# Design review of a minibinder against a DUF6258 family protein

A tyrosine set on a strand, directly after two aspartates, was the most distinctive residue of this site on a DUF6258 family protein from Enterobacteriaceae. Nearby loops added a second tyrosine and more acidic side chains.

Target sequence: MFDRIYLGDRAIKKIEFDLWSKQIRIQVNLISRIAYGTTEWIFYDNEDLEDGYLVFLDVSFFNITPNGSIPDDYIISIITDNVNVEYFESTIVAVGQIPNTNSGDIDNIGECQIFIRYKHSWIENKFKEKIIE

Starting 71-residue minibinder: QSRREIIEEALAKYETIEDLDAAIADLEAQIQAVEDSPKDGPGRAYRSDLLPHLPIHLRRTKAKKRKLLKQ

A model of the two together, with the target as the first chain:
Amino acid sequence: MFDRIYLGDRAIKKIEFDLWSKQIRIQVNLISRIAYGTTEWIFYDNEDLEDGYLVFLDVSFFNITPNGSIPDDYIISIITDNVNVEYFESTIVAVGQIPNTNSGDIDNIGECQIFIRYKHSWIENKFKEKIIE
Amino acid sequence: QSRREIIEEALAKYETIEDLDAAIADLEAQIQAVEDSPKDGPGRAYRSDLLPHLPIHLRRTKAKKRKLLKQ
Repeated sequence: MFDRIYLGDRAIKKIEFDLWSKQIRIQVNLISRIAYGTTEWIFYDNEDLEDGYLVFLDVSFFNITPNGSIPDDYIISIITDNVNVEYFESTIVAVGQIPNTNSGDIDNIGECQIFIRYKHSWIENKFKEKIIE
Repeated sequence: QSRREIIEEALAKYETIEDLDAAIADLEAQIQAVEDSPKDGPGRAYRSDLLPHLPIHLRRTKAKKRKLLKQ
């Protein structure tokens, strides 16, 4: 579950779709974790995951708003809701390139949102090995 | 002052292609220094503190260079 991770001031490197398996992996440049069995954050130690993945399984919906946004800047937050015990919905708020109808404005940077509906999730290290809590 | 604001202020000071090329080279060198630092040693706090900000600064600097080259 994503309630034991810290993503503030991190950035998305890749979004990978495995469409036939209904999986999405979001690679983040650094994921910090709360140590198992505690409520305290431990930053900058062996529990940090460089280039780790947020893994979403049994994905049924994916969207980025505004349409056409590229979330290539800072991550602001991730909020996850359990909907009627049937599935989860996560909203990742990020900074990135926002669509602009004026073709001369290259630096249209603003907030965008990634929305994913899924049934299961976990974290993987950069080698795609599942992290067990 | 936020890291986003610090980067925006630095970008506003780059006015020529020469300024941008110098900034890009400097940022690439800093990123390489962070990548070369020990992952499990005393430098890990330095590495983790700098890692998310440098790539964003570099990408935004390169974007400004592309904008100027199109003028």

The binder's third helix ran from target Tyr44 to target Asp72, Asp73 and Tyr74. Each mutant carried substitutions in the binder and was compared with the reference, the best design up to that point. All structures and binding effects were computed, and only experiments could confirm them.

## 1. Arg59 to Glu

Arg59, in helix 3, formed salt bridges with target Asp72 and Asp73 and hydrogen-bonded to the Asp72 backbone. The Glu59 mutant was predicted to bind worse and was dropped. It could not be placed reliably on the target, probably because an acid facing two aspartates turned attraction into repulsion.

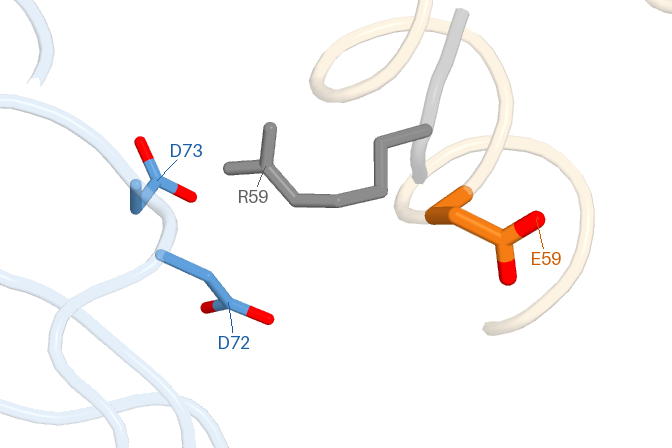
Arg59 (gray) to Glu (orange), with target Asp72 and Asp73 in blue. Here and below, any dashes link polar atoms that lie close in one sampled model; only those that persist from model to model count as bonds in the text.

## 2. Ser48 to Ile

Ser48, in helix 3, rested against target Tyr44. Isoleucine made predicted binding little different, so the reference stood. The larger side chain reached target Leu30 and Phe43 instead, apparently an even trade.

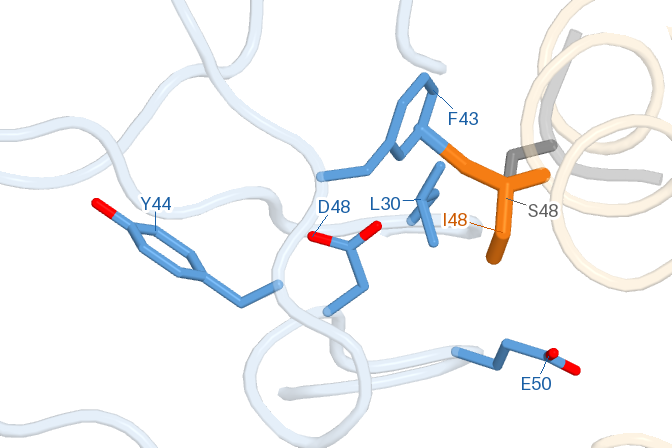
Ser48 to Ile, with target Leu30, Phe43 and Tyr44.

## 3. Arg44 to His

Binder Arg44, in helix 3, lay against target Tyr44 and Asp45 and hydrogen-bonded to that tyrosine's backbone. Histidine had essentially no effect on modelled binding and was not kept. It only grazed the target loop, while binder Pro52 gained contact with target Leu30. The hydrogen bond seemed dispensable.

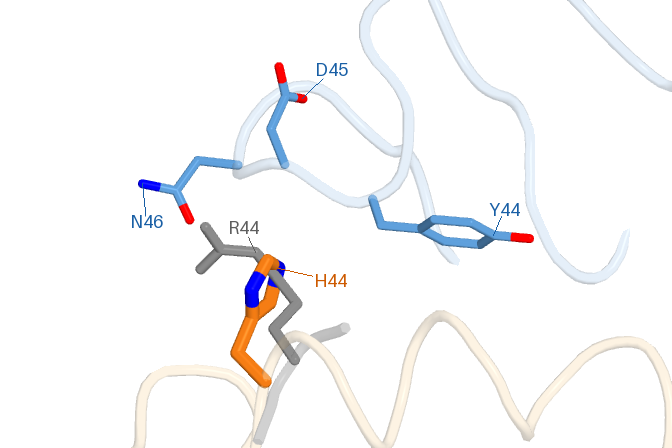
Arg44 to His, beside target Tyr44, Asp45 and Asn46.

## 4. Ala45 to Val

Ala45, in helix 3, only brushed target Tyr44. The computed effect of valine was negligible, and alanine stayed. Valine found no lasting partner, and binder Arg47 lost its salt bridge to target Glu50, which suggested that the bridge contributed little.

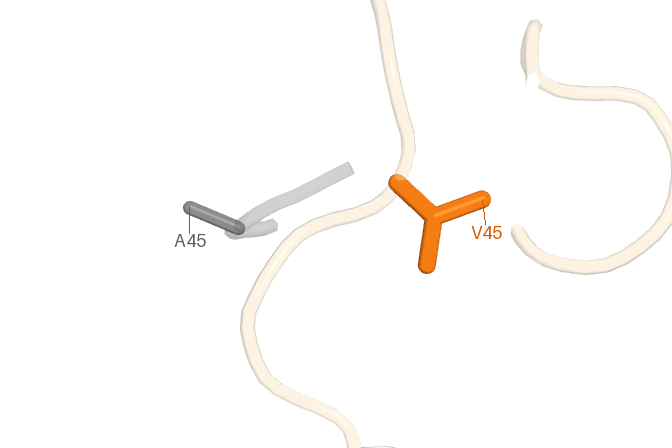
Ala45 to Val, with the old binder laid onto the new pose and no target residue near enough to draw.

## 5. Ser48 to Tyr

Tyrosine replaced the serine that touched target Tyr44. This mutant was predicted to bind about as well as the reference and was set aside. The ring met target Leu30, Tyr44 and Asp48, while binder Ile56 reached target Ala11 and binder Arg60 reached target Tyr74. The contacts did not explain why so much added packing brought no gain.

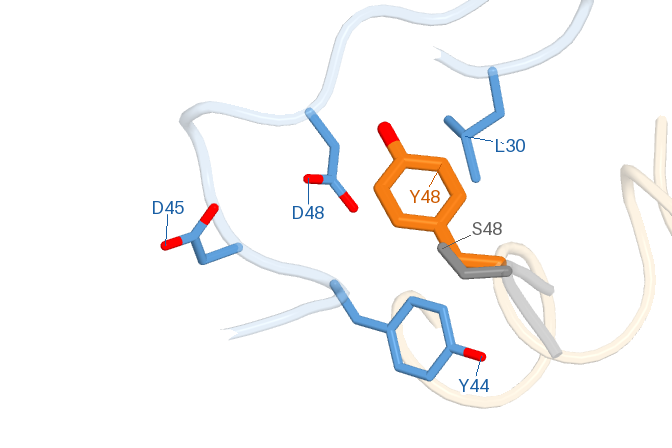
Ser48 to Tyr, among target Leu30, Tyr44, Asp45 and Asp48.

## 6. Arg47 to Tyr and Asp49 to Met

In helix 3, Arg47 paired with target Glu50, and Asp49 lightly touched target Tyr44. Together the substitutions left predicted binding about the same, and neither was kept. Tyr47 made no steady contact, whereas Met49 settled against target Tyr44. The new packing may have offset the lost salt bridge, or both may have mattered little.

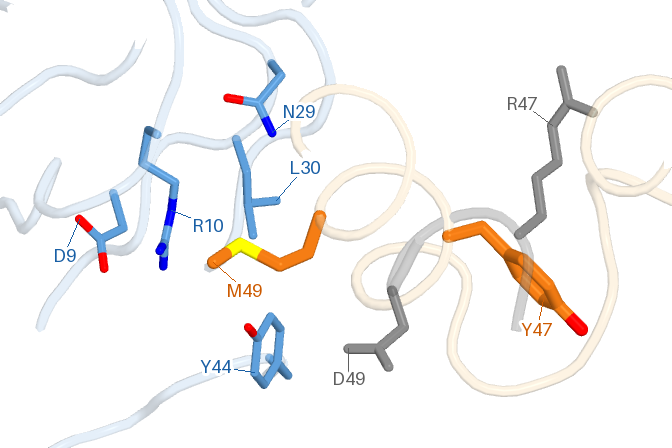
Arg47 to Tyr and Asp49 to Met near target Arg10, Asn29, Leu30 and Tyr44, with the old binder laid onto the new pose.

## 7. Ala63 to Lys

Ala63, late in helix 3, just reached target Asp107. Lysine was computed to be neutral for binding and was not adopted. It formed a salt bridge with target Asp72, and binder Pro52 and Ile56 picked up target Leu30 and Ala11, respectively. With binder Arg59 already serving that aspartate, a second positive charge may have had little to add.

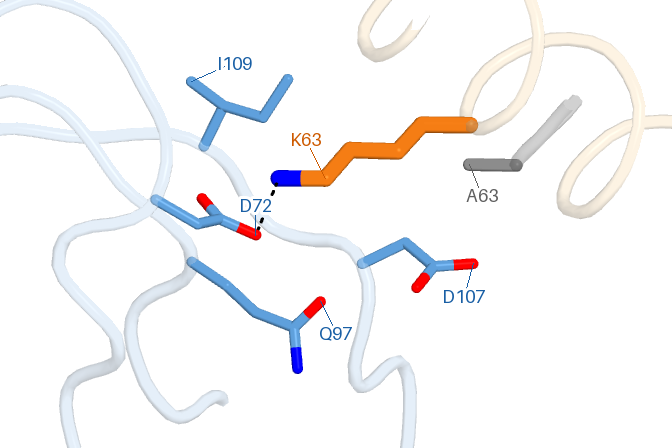
Ala63 to Lys, with target Asp72, Gln97, Asp107 and Ile109.

## 8. Arg44 to Leu

Leucine replaced the arginine that contacted target Tyr44 and Asp45. Its predicted effect on binding was essentially null, so the starting design remained the reference. Leucine kept only the packing against target Asp45. As with histidine, this implied that the starting pose needed neither the arginine's charge nor its hydrogen bond.

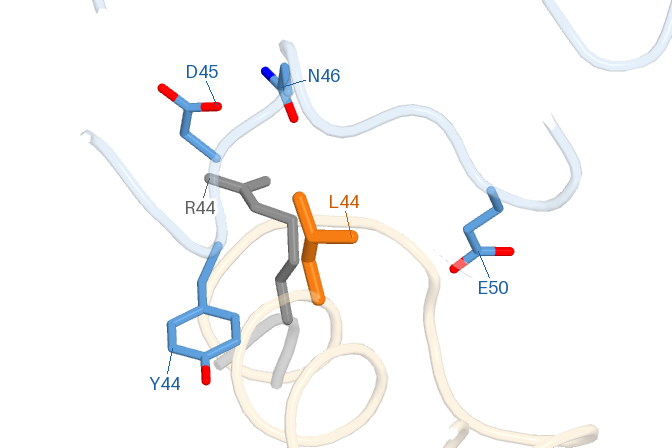
Arg44 to Leu, with target Tyr44, Asp45, Asn46 and Glu50.

## 9. Pro52 to Phe and Arg60 to Glu

In helix 3, Pro52 skimmed target Asp9, Arg10, Asn29 and Tyr74, while Arg60 formed a salt bridge with target Asp73 and leaned on target Ile109. The double mutant was predicted to bind worse and was discarded. No dependable pose emerged. Glu60 may have repelled the aspartate, or Phe52 may have crowded the interface, but the two effects could not be separated.

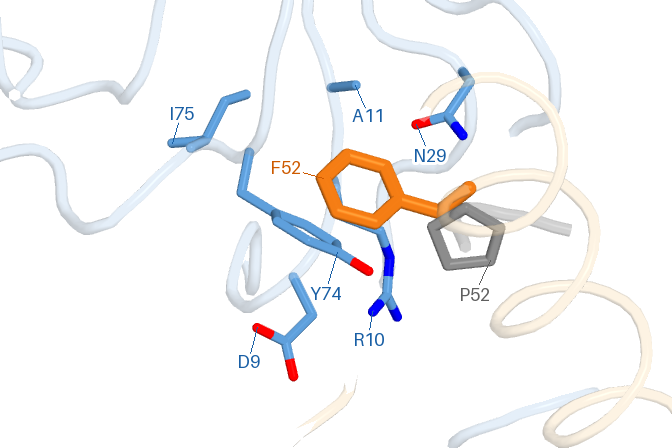
Pro52 to Phe, laid onto the earlier design's pose, with target Asp9, Arg10, Asn29 and Tyr74.

## 10. Asp19 to Glu

Asp19 sat in helix 2, with no regular contact to the target. Glutamate made predicted binding stronger, and this mutant became the reference. Glu19 also stayed off the target, but binder Arg4, Pro52 and Ile56 gained packing against target Asp9, Leu30 and Ala11, respectively. The last two contacts had appeared before without benefit. Glutamate suits helices better than aspartate and may have steadied the fold.

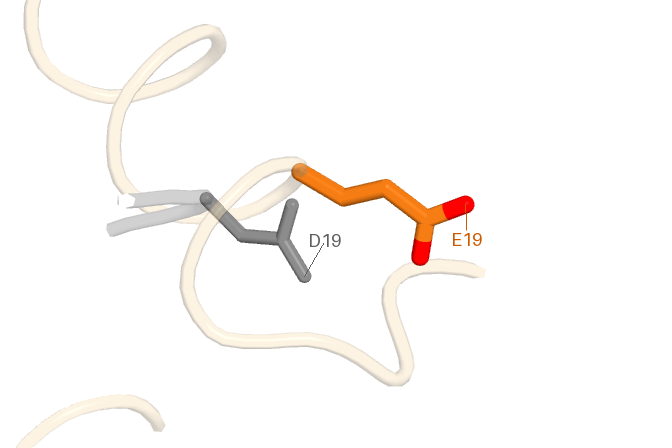
Asp19 to Glu, with no target residue close enough to show.

## 11. Pro52 to Gly

In the new reference, Pro52 pressed against target Arg10 and Leu30. Glycine was computed to be favorable and was carried forward with Glu19. It only grazed target Ala11 and Asn29, and the binder shifted on the target.

In helix 1, Arg3 took over from Arg4 at target Asp9, adding a backbone hydrogen bond there and packing against target Tyr74. Binder Arg44 lost a hydrogen bond to the backbone of target Asp45, and binder Lys39 moved away from the like charge of target Lys126. Removing the rigid proline ring plausibly let helix 3 seat itself better.

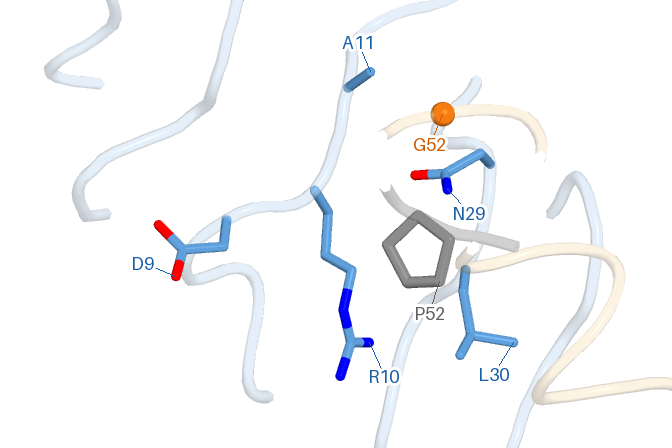
Pro52 to Gly, with target Arg10, Ala11, Asn29 and Leu30.

## 12. Glu19 to Asp and Ala45 to Pro

Glu19 still had no target partner, while Ala45 now nestled among target Leu30, Tyr44 and Asp48. The pair's predicted effect on binding was unfavorable, and the reference held. Pro45 kept the same neighbors and Asp19 found none, so contacts did not explain the loss. Undoing the earlier helix 2 substitution was a plausible cause, though this mutant did not isolate it.

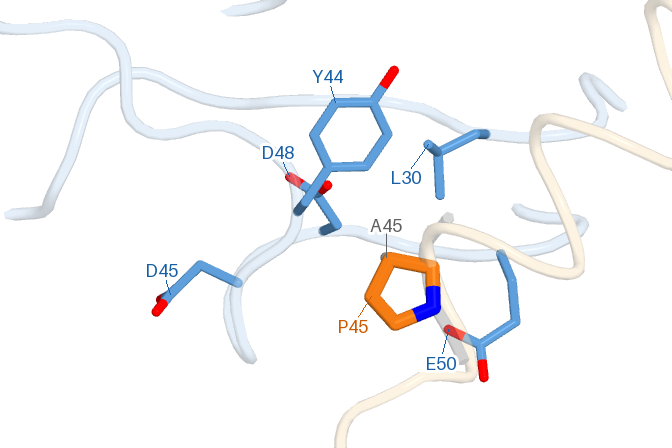
Ala45 to Pro, with target Leu30, Tyr44 and Asp48.

## 13. Ser48 to Arg and Lys70 to Tyr

In the shifted pose, Ser48 hydrogen-bonded to target Asn29 through both backbone and side chain, and touched target Glu50. Lys70, at the end of helix 3, brushed target Gly104 and Asp105. The double mutant was expected to bind worse and was dropped.

Tyr70 lay against target Ile106. Arg48 kept the backbone hydrogen bond and paired with target Asp51, but lost the hydroxyl's bond and approached target Lys13. That exchange could have been costly, although either substitution might have been responsible.

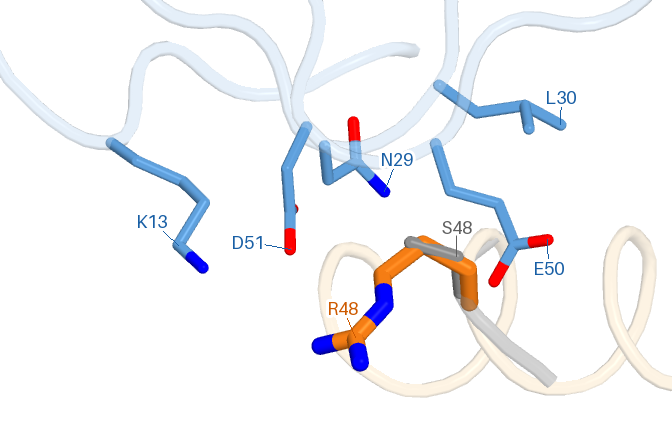
Ser48 to Arg, with target Lys13, Asn29, Glu50 and Asp51.

## 14. Ser2 to Met

Ser2, in the binder's N-terminal loop, made glancing contact with target Asp9. Methionine made no appreciable difference to predicted binding and was not retained. It lay against the aspartate, but a nonpolar side chain presumably gained little from a charged partner.

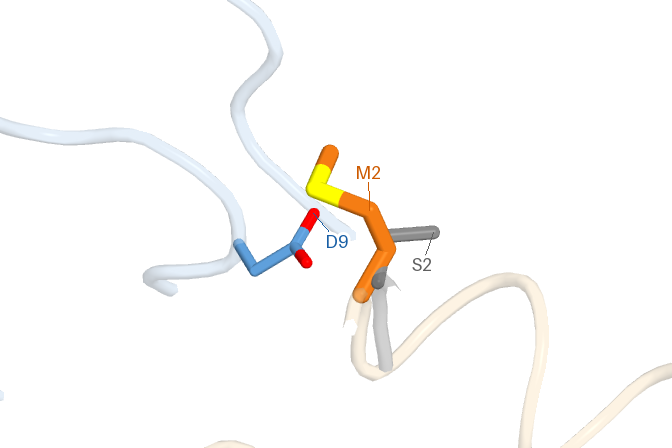
Ser2 to Met, beside target Asp9.

## 15. Ser48 to Arg

This time the only residue replaced was the serine touching target Asn29 and Glu50. Arginine was modelled as unfavorable, and serine stayed. Arg48 again paired with target Asp51 close to target Lys13, and binder Asp49 lost its backbone hydrogen bond to target Asn29.

Arginine alone was therefore enough for a loss, probably through charge repulsion and disturbed hydrogen bonding. Bulky isoleucine and tyrosine had been tolerated here, but they were uncharged and were tried before the pose shifted.

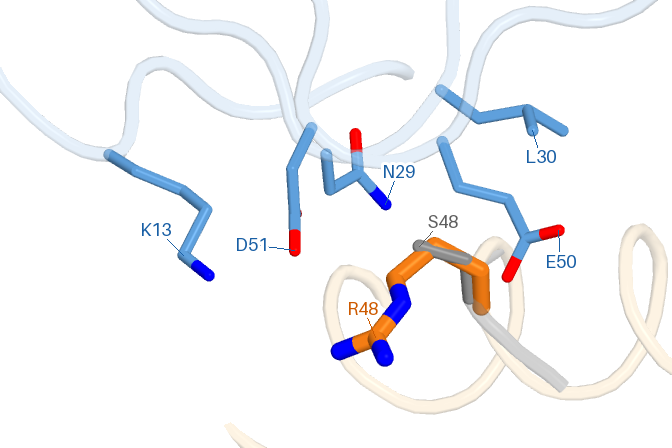
Ser48 to Arg, among target Lys13, Asn29, Leu30, Glu50 and Asp51.

## 16. Arg3 to Ile and Ala45 to Pro

Arg3 lay against target Asp9 and Tyr74, with a backbone hydrogen bond to the aspartate, and Ala45 contacted target Leu30, Tyr44 and Asp48. The computed effect on binding was favorable, and both substitutions entered the reference.

Ile3 only skimmed target Tyr44, while Pro45 kept alanine's partners. Binder Arg4, His53 and Arg59 gained packing against target Asp9, Tyr74 and Asp72, respectively. Binder Ile7 left target Tyr74, and the binder's Ser48 hydroxyl released target Asn29.

Proline can suit the start of a helix, and Ile3 may have made way for Arg4. Neither could take the credit alone, especially since Pro45 had also been part of an unfavorable pair.

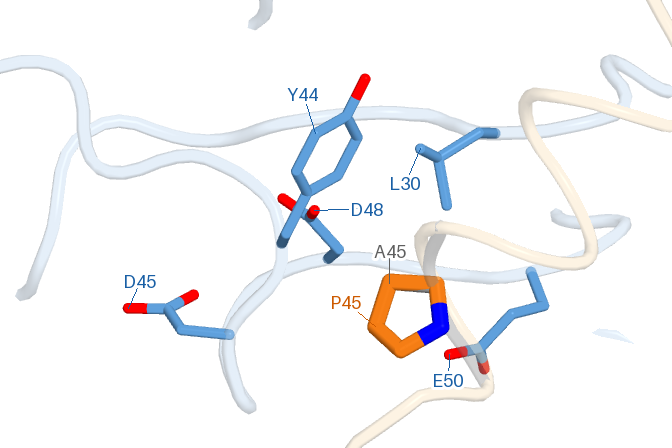
Ala45 to Pro, with target Leu30, Tyr44, Asp48 and Glu50.

## 17. Ile56 to Ala

Ile56, in helix 3, sat against target Asp73 and Tyr74. The Ala56 mutant was predicted to bind far worse and was rejected. It gave no trustworthy pose. A methyl group probably could not cover the tyrosine ring as isoleucine had, leaving the interface without a central hydrophobic anchor.

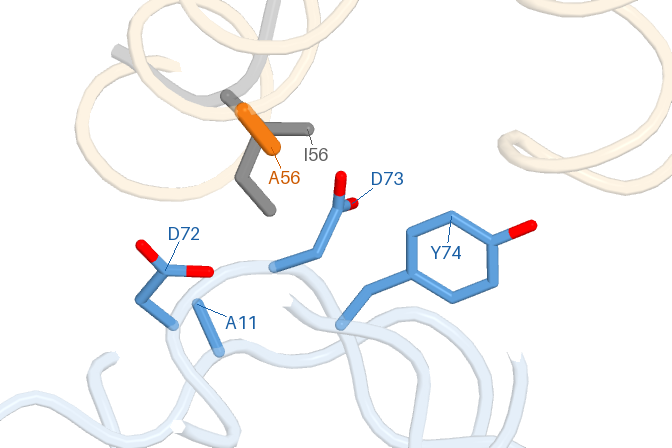
Ile56 to Ala, with target Ala11, Asp72, Asp73 and Tyr74.

## The final design and what the predictions favored

Mutant 16 was the best overall, combining Arg3 to Ile, Asp19 to Glu, Ala45 to Pro and Pro52 to Gly. It was predicted to bind far better than the starting design, with a confidently modelled interface.

Final sequence: QSIREIIEEALAKYETIEELDAAIADLEAQIQAVEDSPKDGPGRPYRSDLLGHLPIHLRRTKAKKRKLLKQ

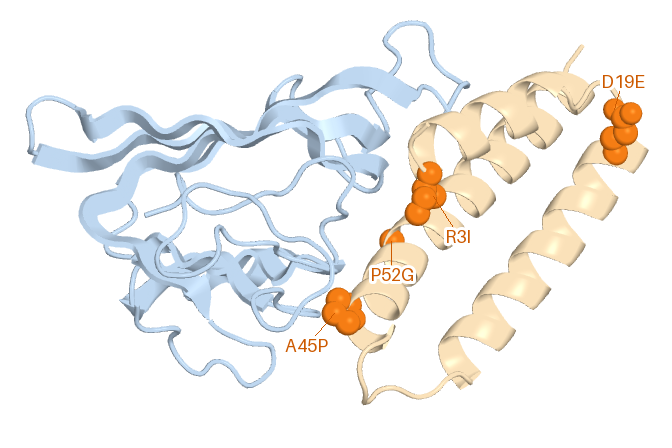
The final complex, with the target pale blue, the binder pale orange and the side chains that differ from the start as orange spheres.

The predictions favored a large hydrophobic side chain at binder position 56, against target Tyr74, with His53 hydrogen-bonding to the same tyrosine. Beside it they favored positive charge, with Arg59 and Arg60 facing target Asp72 and Asp73. Binder Arg4, Arg44 and Arg66 made outlying salt bridges to target Asp9, Glu50 and Asp107, respectively, whose value in this pose went untested.

Earlier in helix 3, Pro45, Tyr46 and Asp49 surrounded target Tyr44. Binder Asp49 also paired with target Arg10, and its backbone joined that of Ser48 in holding target Asn29. Serine at 48, glycine at 52 and glutamate at 19, away from the interface, were the choices to keep. Extra packing or an extra salt bridge seldom sufficed to improve modelled binding. The predictions argued against shrinking Ile56, against arginine at 48, against an acid at 59 and, less certainly, against an acid at 60 or a bulky ring at 52.